An arginine, followed on its strand by a proline, stands out among the leucines and phenylalanines of this site on large ribosomal subunit protein uL23 from Trueperaceae. The binder is a nanobody. All structures and binding outcomes here are computational estimates, and none has been measured.

Target sequence: MNPHDILLRPVLSEKAVNIIGAGKYSFFVHPHANRSQVKTAVERVFNVDVTKINMQNVRSKEKRLGKYVGRTPKRKKAIVTLAEGQRIQQLEGLT

Starting nanobody: EVQLVESGGGLVQAGGSLRLSCVASGITISNRLLAWYRQPPGNERDWVATIVGDSTNYADSVKGRFTVSRDNAKNTLYLQMNSLEPEDTATYYCWDFLYNIWGQGTLVTVSS

Co-folded model of the target and the binder:
Amino acid sequence: MNPHDILLRPVLSEKAVNIIGAGKYSFFVHPHANRSQVKTAVERVFNVDVTKINMQNVRSKEKRLGKYVGRTPKRKKAIVTLAEGQRIQQLEGLT
Amino acid sequence: EVQLVESGGGLVQAGGSLRLSCVASGITISNRLLAWYRQPPGNERDWVATIVGDSTNYADSVKGRFTVSRDNAKNTLYLQMNSLEPEDTATYYCWDFLYNIWGQGTLVTVSS
């Protein structure tokens, strides 16, 4: 699976942005991606060294729009930690 | 080859308007995370606006004055800039998250 199939988009929540100062960056990734695939994808796309990865499944949730009820998409989230002194500057300015 | 090409920059008086374009090739822009950045003379590149799907987000300094949009048929990202101020003077760049690529930039100069 190539890197552009693994990484979907950055997680830009206030919580995710707050940990960027600690060298931690959050991404939504392909639901079937494993740690090794995510590590490789981030390193190749952003030319960085990843030292740690935490993976979590983001559960589909019920949502309401007036009388309509639906569900959010099932998602997988990865929090990657970069080697000391490395940053992804593009992701730091998005908020 | 994946490319982004910005255009539409120029000299404009304070209070004026410009629309910037970013034409993409080698990718389709629909449903992608794309962003506008700007680099004022002698300064670092600053985030301006992001579009992902139908959602938009803006830096506080441009909120209410700038609008990001896309035209999927023309594979083009736009930045409509209204009520321009001298502080908006910068080289403006578009950026694609998935490929981590930038355009060459287009210069906007706002005179007082």

Numbering runs sequentially along each chain, without an antibody scheme. The site includes the target's strand residues Leu8, Arg9, Pro10 and Phe27, with His4, Asp5, Val45, Phe46, Gln90, Leu91 and Leu94 in helices. Each variant mutates the running best, initially the starting nanobody, and is compared with it.

N100T, in CDR3, is disfavored by the calculation. Binder Asn100 hydrogen-bonds to the target's Gln90 and Val45 backbone, and lies against Val45 and Phe46. The variant cannot be docked reliably, perhaps because the shorter, branched threonine cannot bridge those polar partners.

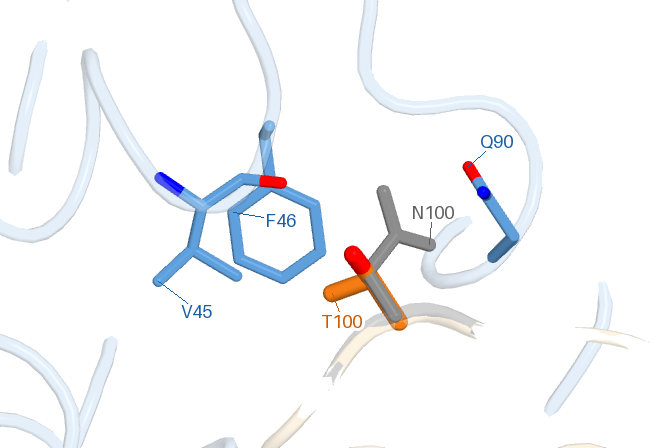
N100T laid onto the earlier design's pose, with the old side chain gray, the new one orange, and target Val45, Phe46 and Gln90 blue. Here and below, any dashes link polar atoms that lie close in one sampled model; the text goes by what most predictions agree on, which may be fewer bonds.

F97M, also in CDR3, is far less likely to bind, by the model. Binder Phe97 nestles among target Arg9, Pro10, Phe27, Phe46 and Leu91, and with methionine no dependable complex emerges. A flat, rigid ring probably fills this largely nonpolar pocket better than a flexible chain does.

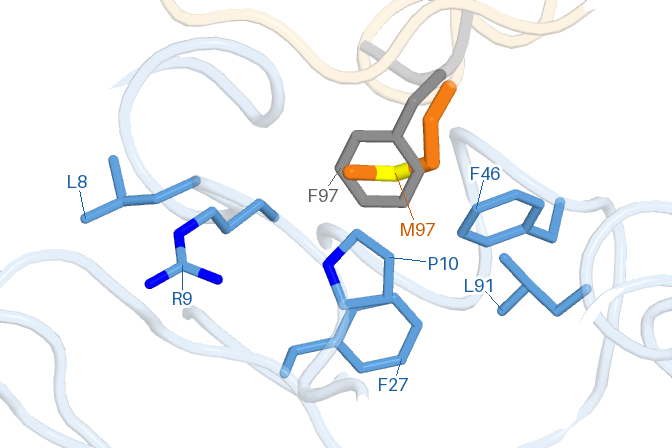
F97M with target Leu8, Arg9, Pro10, Phe27, Phe46 and Leu91.

The calculation disfavors A35F+N57W. Binder Ala35 in CDR1 and Asn57 in CDR2 only graze target Leu94, and the variant's placement is uncertain. Either new aromatic ring could crowd the interface, but their effects cannot be separated.

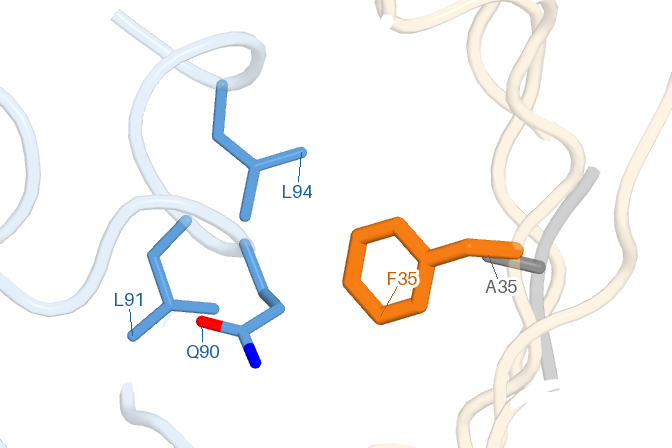
A35F with target Gln90, Leu91 and Leu94.

L33Y+F97I is strongly disfavored. Binder Leu33 in CDR1 rests on target Pro10, which Phe97 also touches, and changing both leaves no credible binding mode. Losing the ring at 97 could be enough, as F97M suggests, so tyrosine at 33 cannot be judged separately.

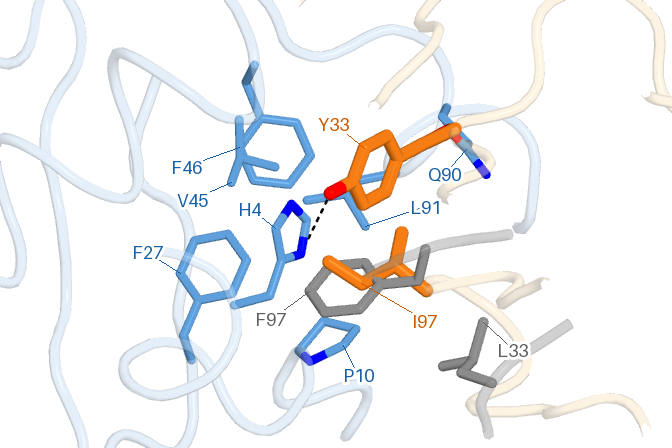
L33Y+F97I with target His4, Pro10, Phe27, Val45, Phe46, Gln90 and Leu91.

L98G, in CDR3, makes binding more likely, by the model. Binder Leu98 leans on target His4 and hydrogen-bonds to it through the backbone. Glycine gives up the side-chain contact but keeps the bond, while neighboring Phe97 now reaches target Leu7. Less bulk or a freer backbone may let the loop settle closer. L98G joins the running best.

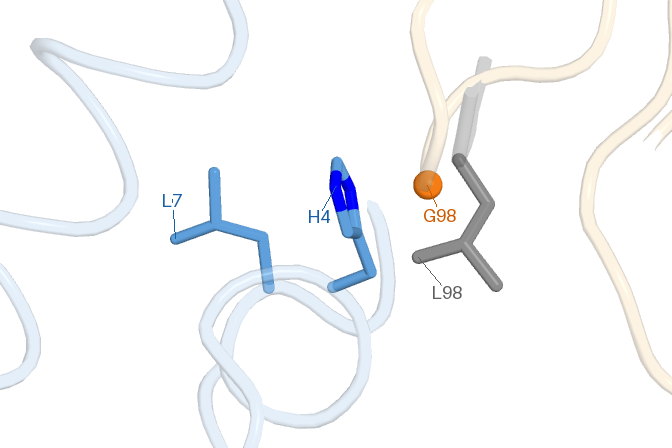
L98G with target His4 and Leu7.

With Y99S, the next position in CDR3, the model finds binding less likely. Serine touches target His4 as tyrosine does, but the hydrogen bond from the binder's Gly98 backbone to His4 disappears. In this background the larger side chain may help hold the loop in place.

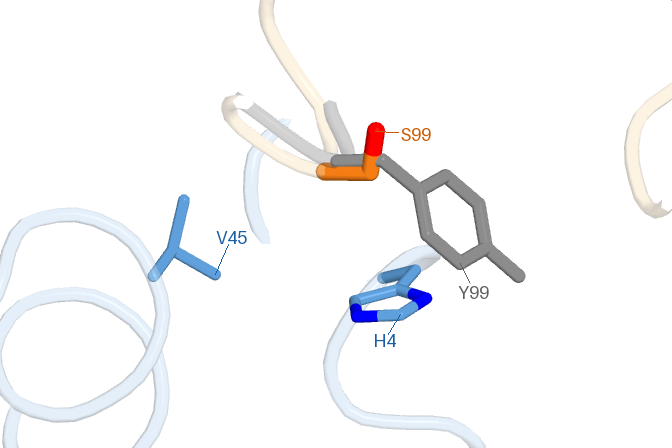
Y99S with target His4 and Val45.

Y99D is heavily disfavored by the calculation. Binder Tyr99 lies against target His4, whereas the aspartate variant has no trustworthy placement. A negative charge may be costly to bury here, close to the target's nonpolar Val45.

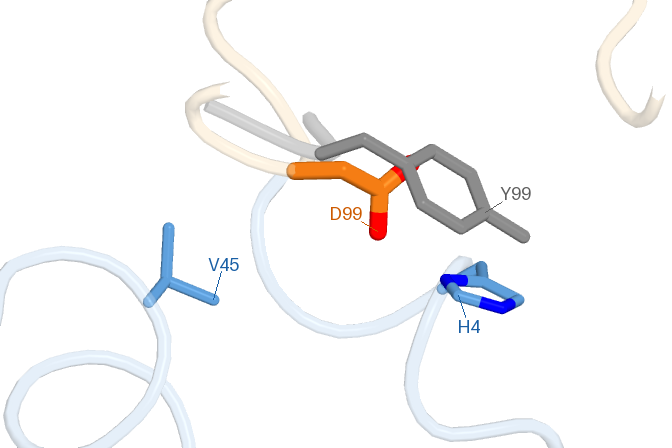
Y99D with target His4 and Val45.

F97L+G98F is much less likely to bind, by the model. In the running best, binder Phe97 spans target Leu7 through Pro10 as well as Phe27, Phe46 and Leu91, and Gly98 bonds to His4. The variant cannot be positioned with confidence. It both removes the pocket's ring and restores bulk at 98, and either could be responsible.

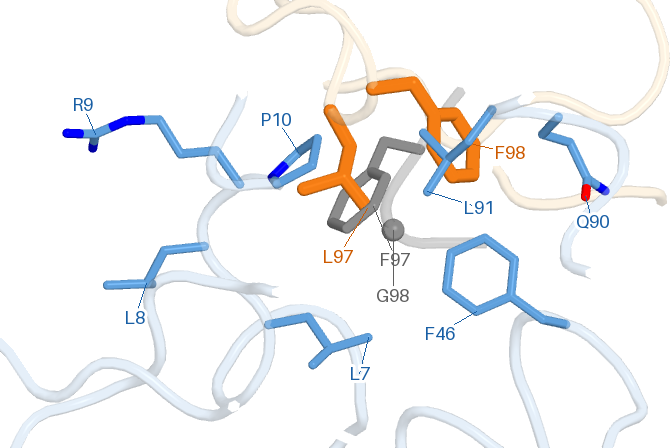
F97L+G98F with target Leu7, Leu8, Arg9, Pro10, Phe46, Gln90 and Leu91.

The calculation strongly favors V52D+Y99S. Binder Val52 in CDR2 only brushes target Arg9, while aspartate lies against it and forms a salt bridge. Binder Arg32 gains another salt bridge, to target Asp5. Ser99 still touches target His4, and the Gly98 hydrogen bond is again lost. Since Y99S alone is disfavored on the same background, the gain appears to come from V52D and its complementary charge. Both mutations enter the running best.

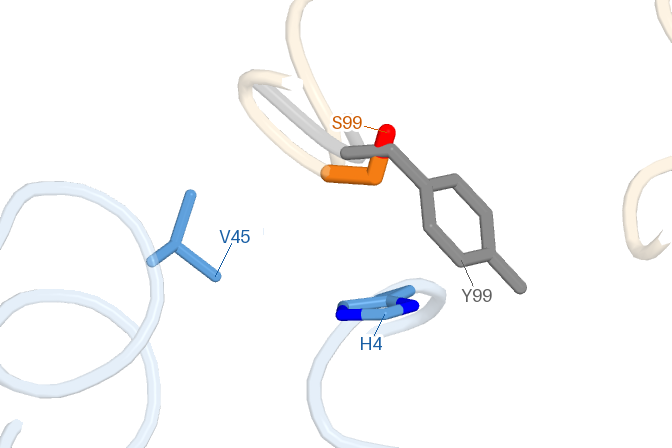
Y99S with target His4 and Val45.

R32N, in CDR1, leaves the nanobody far less likely to bind, by the model. Binder Arg32 pairs with target Asp5 and hydrogen-bonds to the His4 backbone, but asparagine keeps no lasting contact. It presumably lacks both the reach and the positive charge.

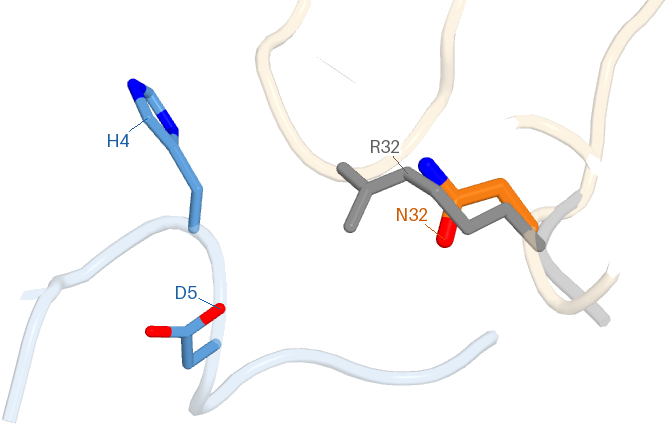
R32N with target His4 and Asp5.

S99G is sharply disfavored by the calculation. Binder Ser99 sits against target His4, while glycine merely skims His4 and Val45. Removing the side chain loses that support, and a second consecutive glycine may leave CDR3 too flexible.

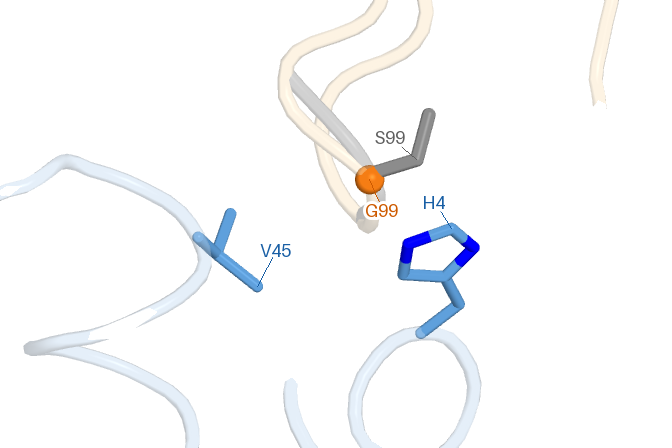
S99G with target His4 and Val45.

By the model, L33H is far more likely to bind. Where binder Leu33 rests only on target Pro10, histidine contacts Arg9, Pro10 and Leu94, and its backbone hydrogen-bonds to that of Leu8. The nanobody also repositions. In CDR1, its Gly26 backbone bonds to target Asn2, and its Ile27 meets His4 and Asp5. In the framework, its Tyr37 loses a bond to the target's Gln90 backbone, and its Trp47 leaves Leu94 and Thr95. The compact, polar ring seems to suit an arrangement that trades framework contacts for closer CDR1 engagement. L33H is carried forward.

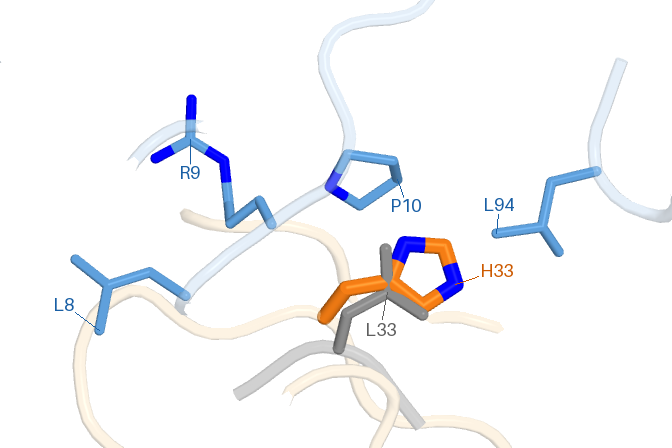
L33H with target Leu8, Arg9, Pro10 and Leu94.

S99A is about as likely to bind as the running best, which keeps serine. Alanine touches target His4 just as serine does, so the hydroxyl looks dispensable. Given the glycine result, even a methyl group appears to supply what this arrangement needs.

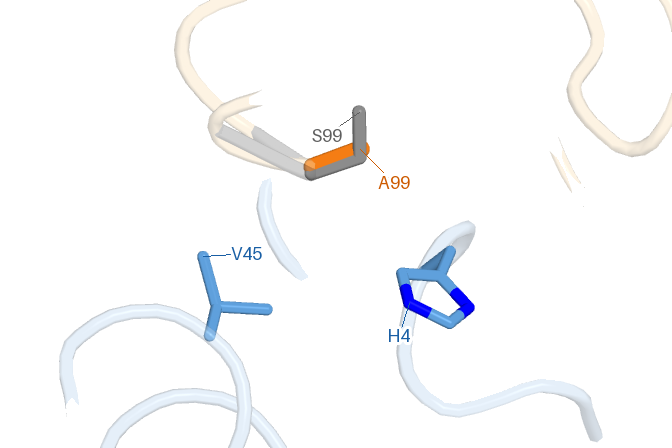
S99A with target His4 and Val45.

G26H+G98L is strongly disfavored by the calculation. Histidine at binder position 26 loses the backbone bond to target Asn2. Leucine at 98 bonds through its backbone to target His4 and touches Leu7, both of which glycine only grazes. The nanobody moves, regaining contacts with target Gln90 and Leu94, while its Val2 and Ile27 leave His4 and Ile27 also leaves Asp5. This looks like a partial reversal of the L33H rearrangement, though neither mutation can be singled out.

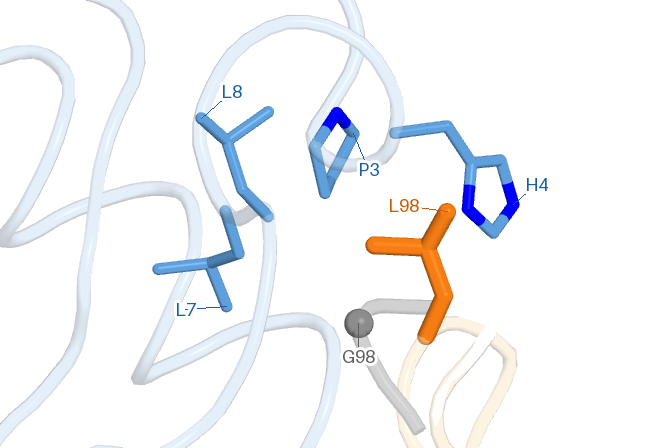
G98L with target Pro3, His4, Leu7 and Leu8.

The model makes R32Y much less likely to bind. Binder Arg32 now touches target Leu8 besides bonding to Asp5 and the His4 backbone, whereas tyrosine only leans on His4. The nanobody settles differently, recovering framework contacts around target Gln90 and Leu94 but losing those of its Gly26 with Asn2, Ile27 with Asp5 and Val2 with His4. Bulk apparently cannot replace arginine's charge and hydrogen bonding.

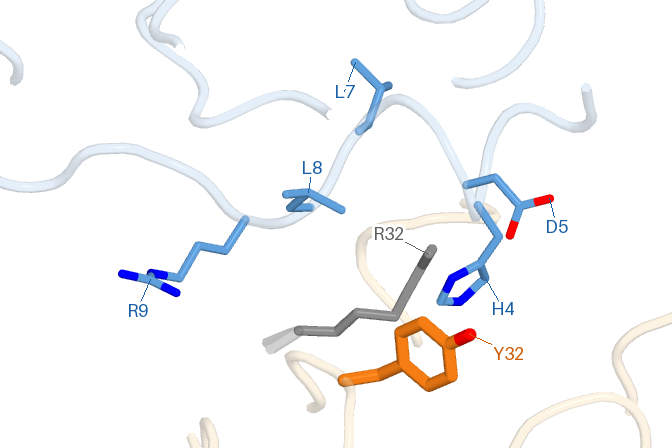
R32Y with target His4, Asp5, Leu7, Leu8 and Arg9.

G26N is neither favored nor disfavored to any clear degree, and glycine stays in the running best. Asparagine preserves the binder's backbone hydrogen bond to target Asn2. That bond needs no particular side chain, and asparagine can often adopt backbone shapes typical of glycine, which may explain the tolerance.

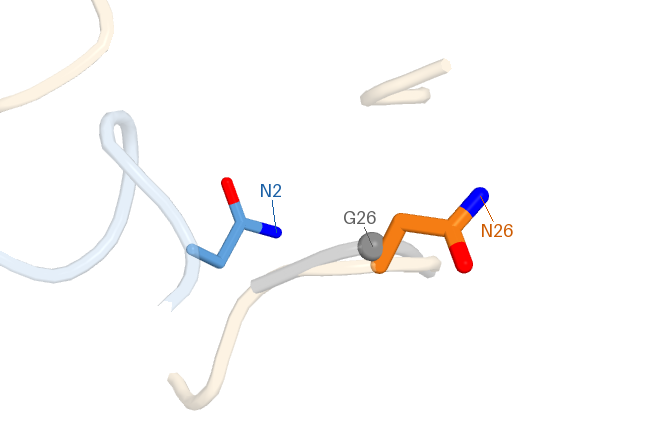
G26N with target Asn2.

G26S+G98A is far less likely to bind, by the model. Serine at binder position 26 loses the bond to target Asn2, while alanine at 98, like glycine, makes only glancing contacts. Binder Val2 and Ile27 again leave the target's His4 and Asp5 region. New contacts from binder Asn31 to target Arg9, Tyr37 to Gln90 and Trp47 to Leu94 evidently do not compensate. The contacts do not reveal which small mutation causes so large a change.

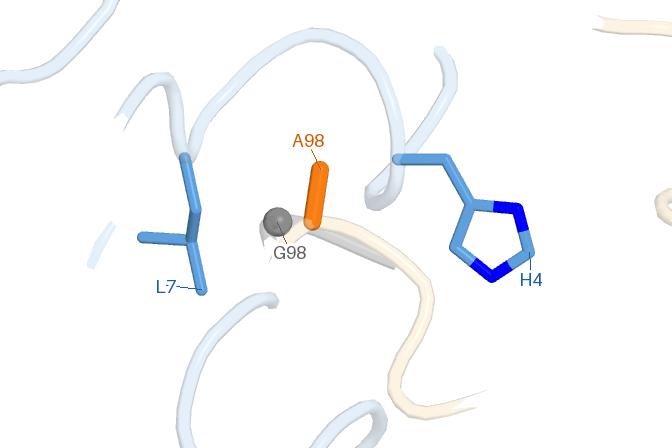
G98A with target His4 and Leu7.

The best design overall carries L33H+V52D+L98G+Y99S. By the model, it is far more likely to bind than the starting nanobody, and its interface is confidently predicted.

Final nanobody: EVQLVESGGGLVQAGGSLRLSCVASGITISNRHLAWYRQPPGNERDWVATIDGDSTNYADSVKGRFTVSRDNAKNTLYLQMNSLEPEDTATYYCWDFGSNIWGQGTLVTVSS

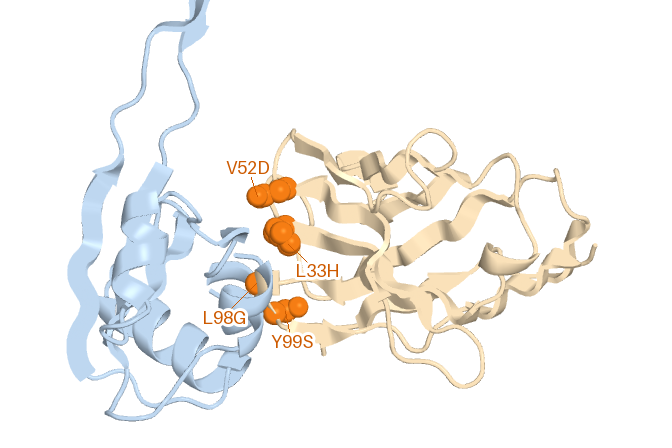
The whole final complex, with the target pale blue, the binder pale orange, and side chains that differ from the start as orange spheres.

Against this target, the predictions favor an aromatic anchor supported by complementary charges. Binder Phe97 fills the pocket formed by target Arg9, Pro10, Phe27, Phe46, Leu91 and Leu94. Binder Asp52 pairs with target Arg9, and binder Arg32 with target Asp5. Histidine at binder position 33 accompanies backbone pairing with target Leu8 and an arrangement in which CDR1 lies along target Asn2, His4 and Asp5, with glycine or asparagine accepted at binder position 26. In CDR3 they favor glycine at 98, a small side chain such as serine or alanine at 99 in the final arrangement, and asparagine at 100 beside target Phe46 and Gln90.

The predictions argue against aliphatic replacements at binder position 97, neutral ones at 32, aspartate or glycine at 99, and threonine at 100. Paired aromatics at 35 and 57 are also disfavored, as are the joint changes tried at 26 and 98. Once His33 is present, recovering framework contacts at the expense of CDR1's hold on the target's N-terminal residues is consistently a poor trade in the model.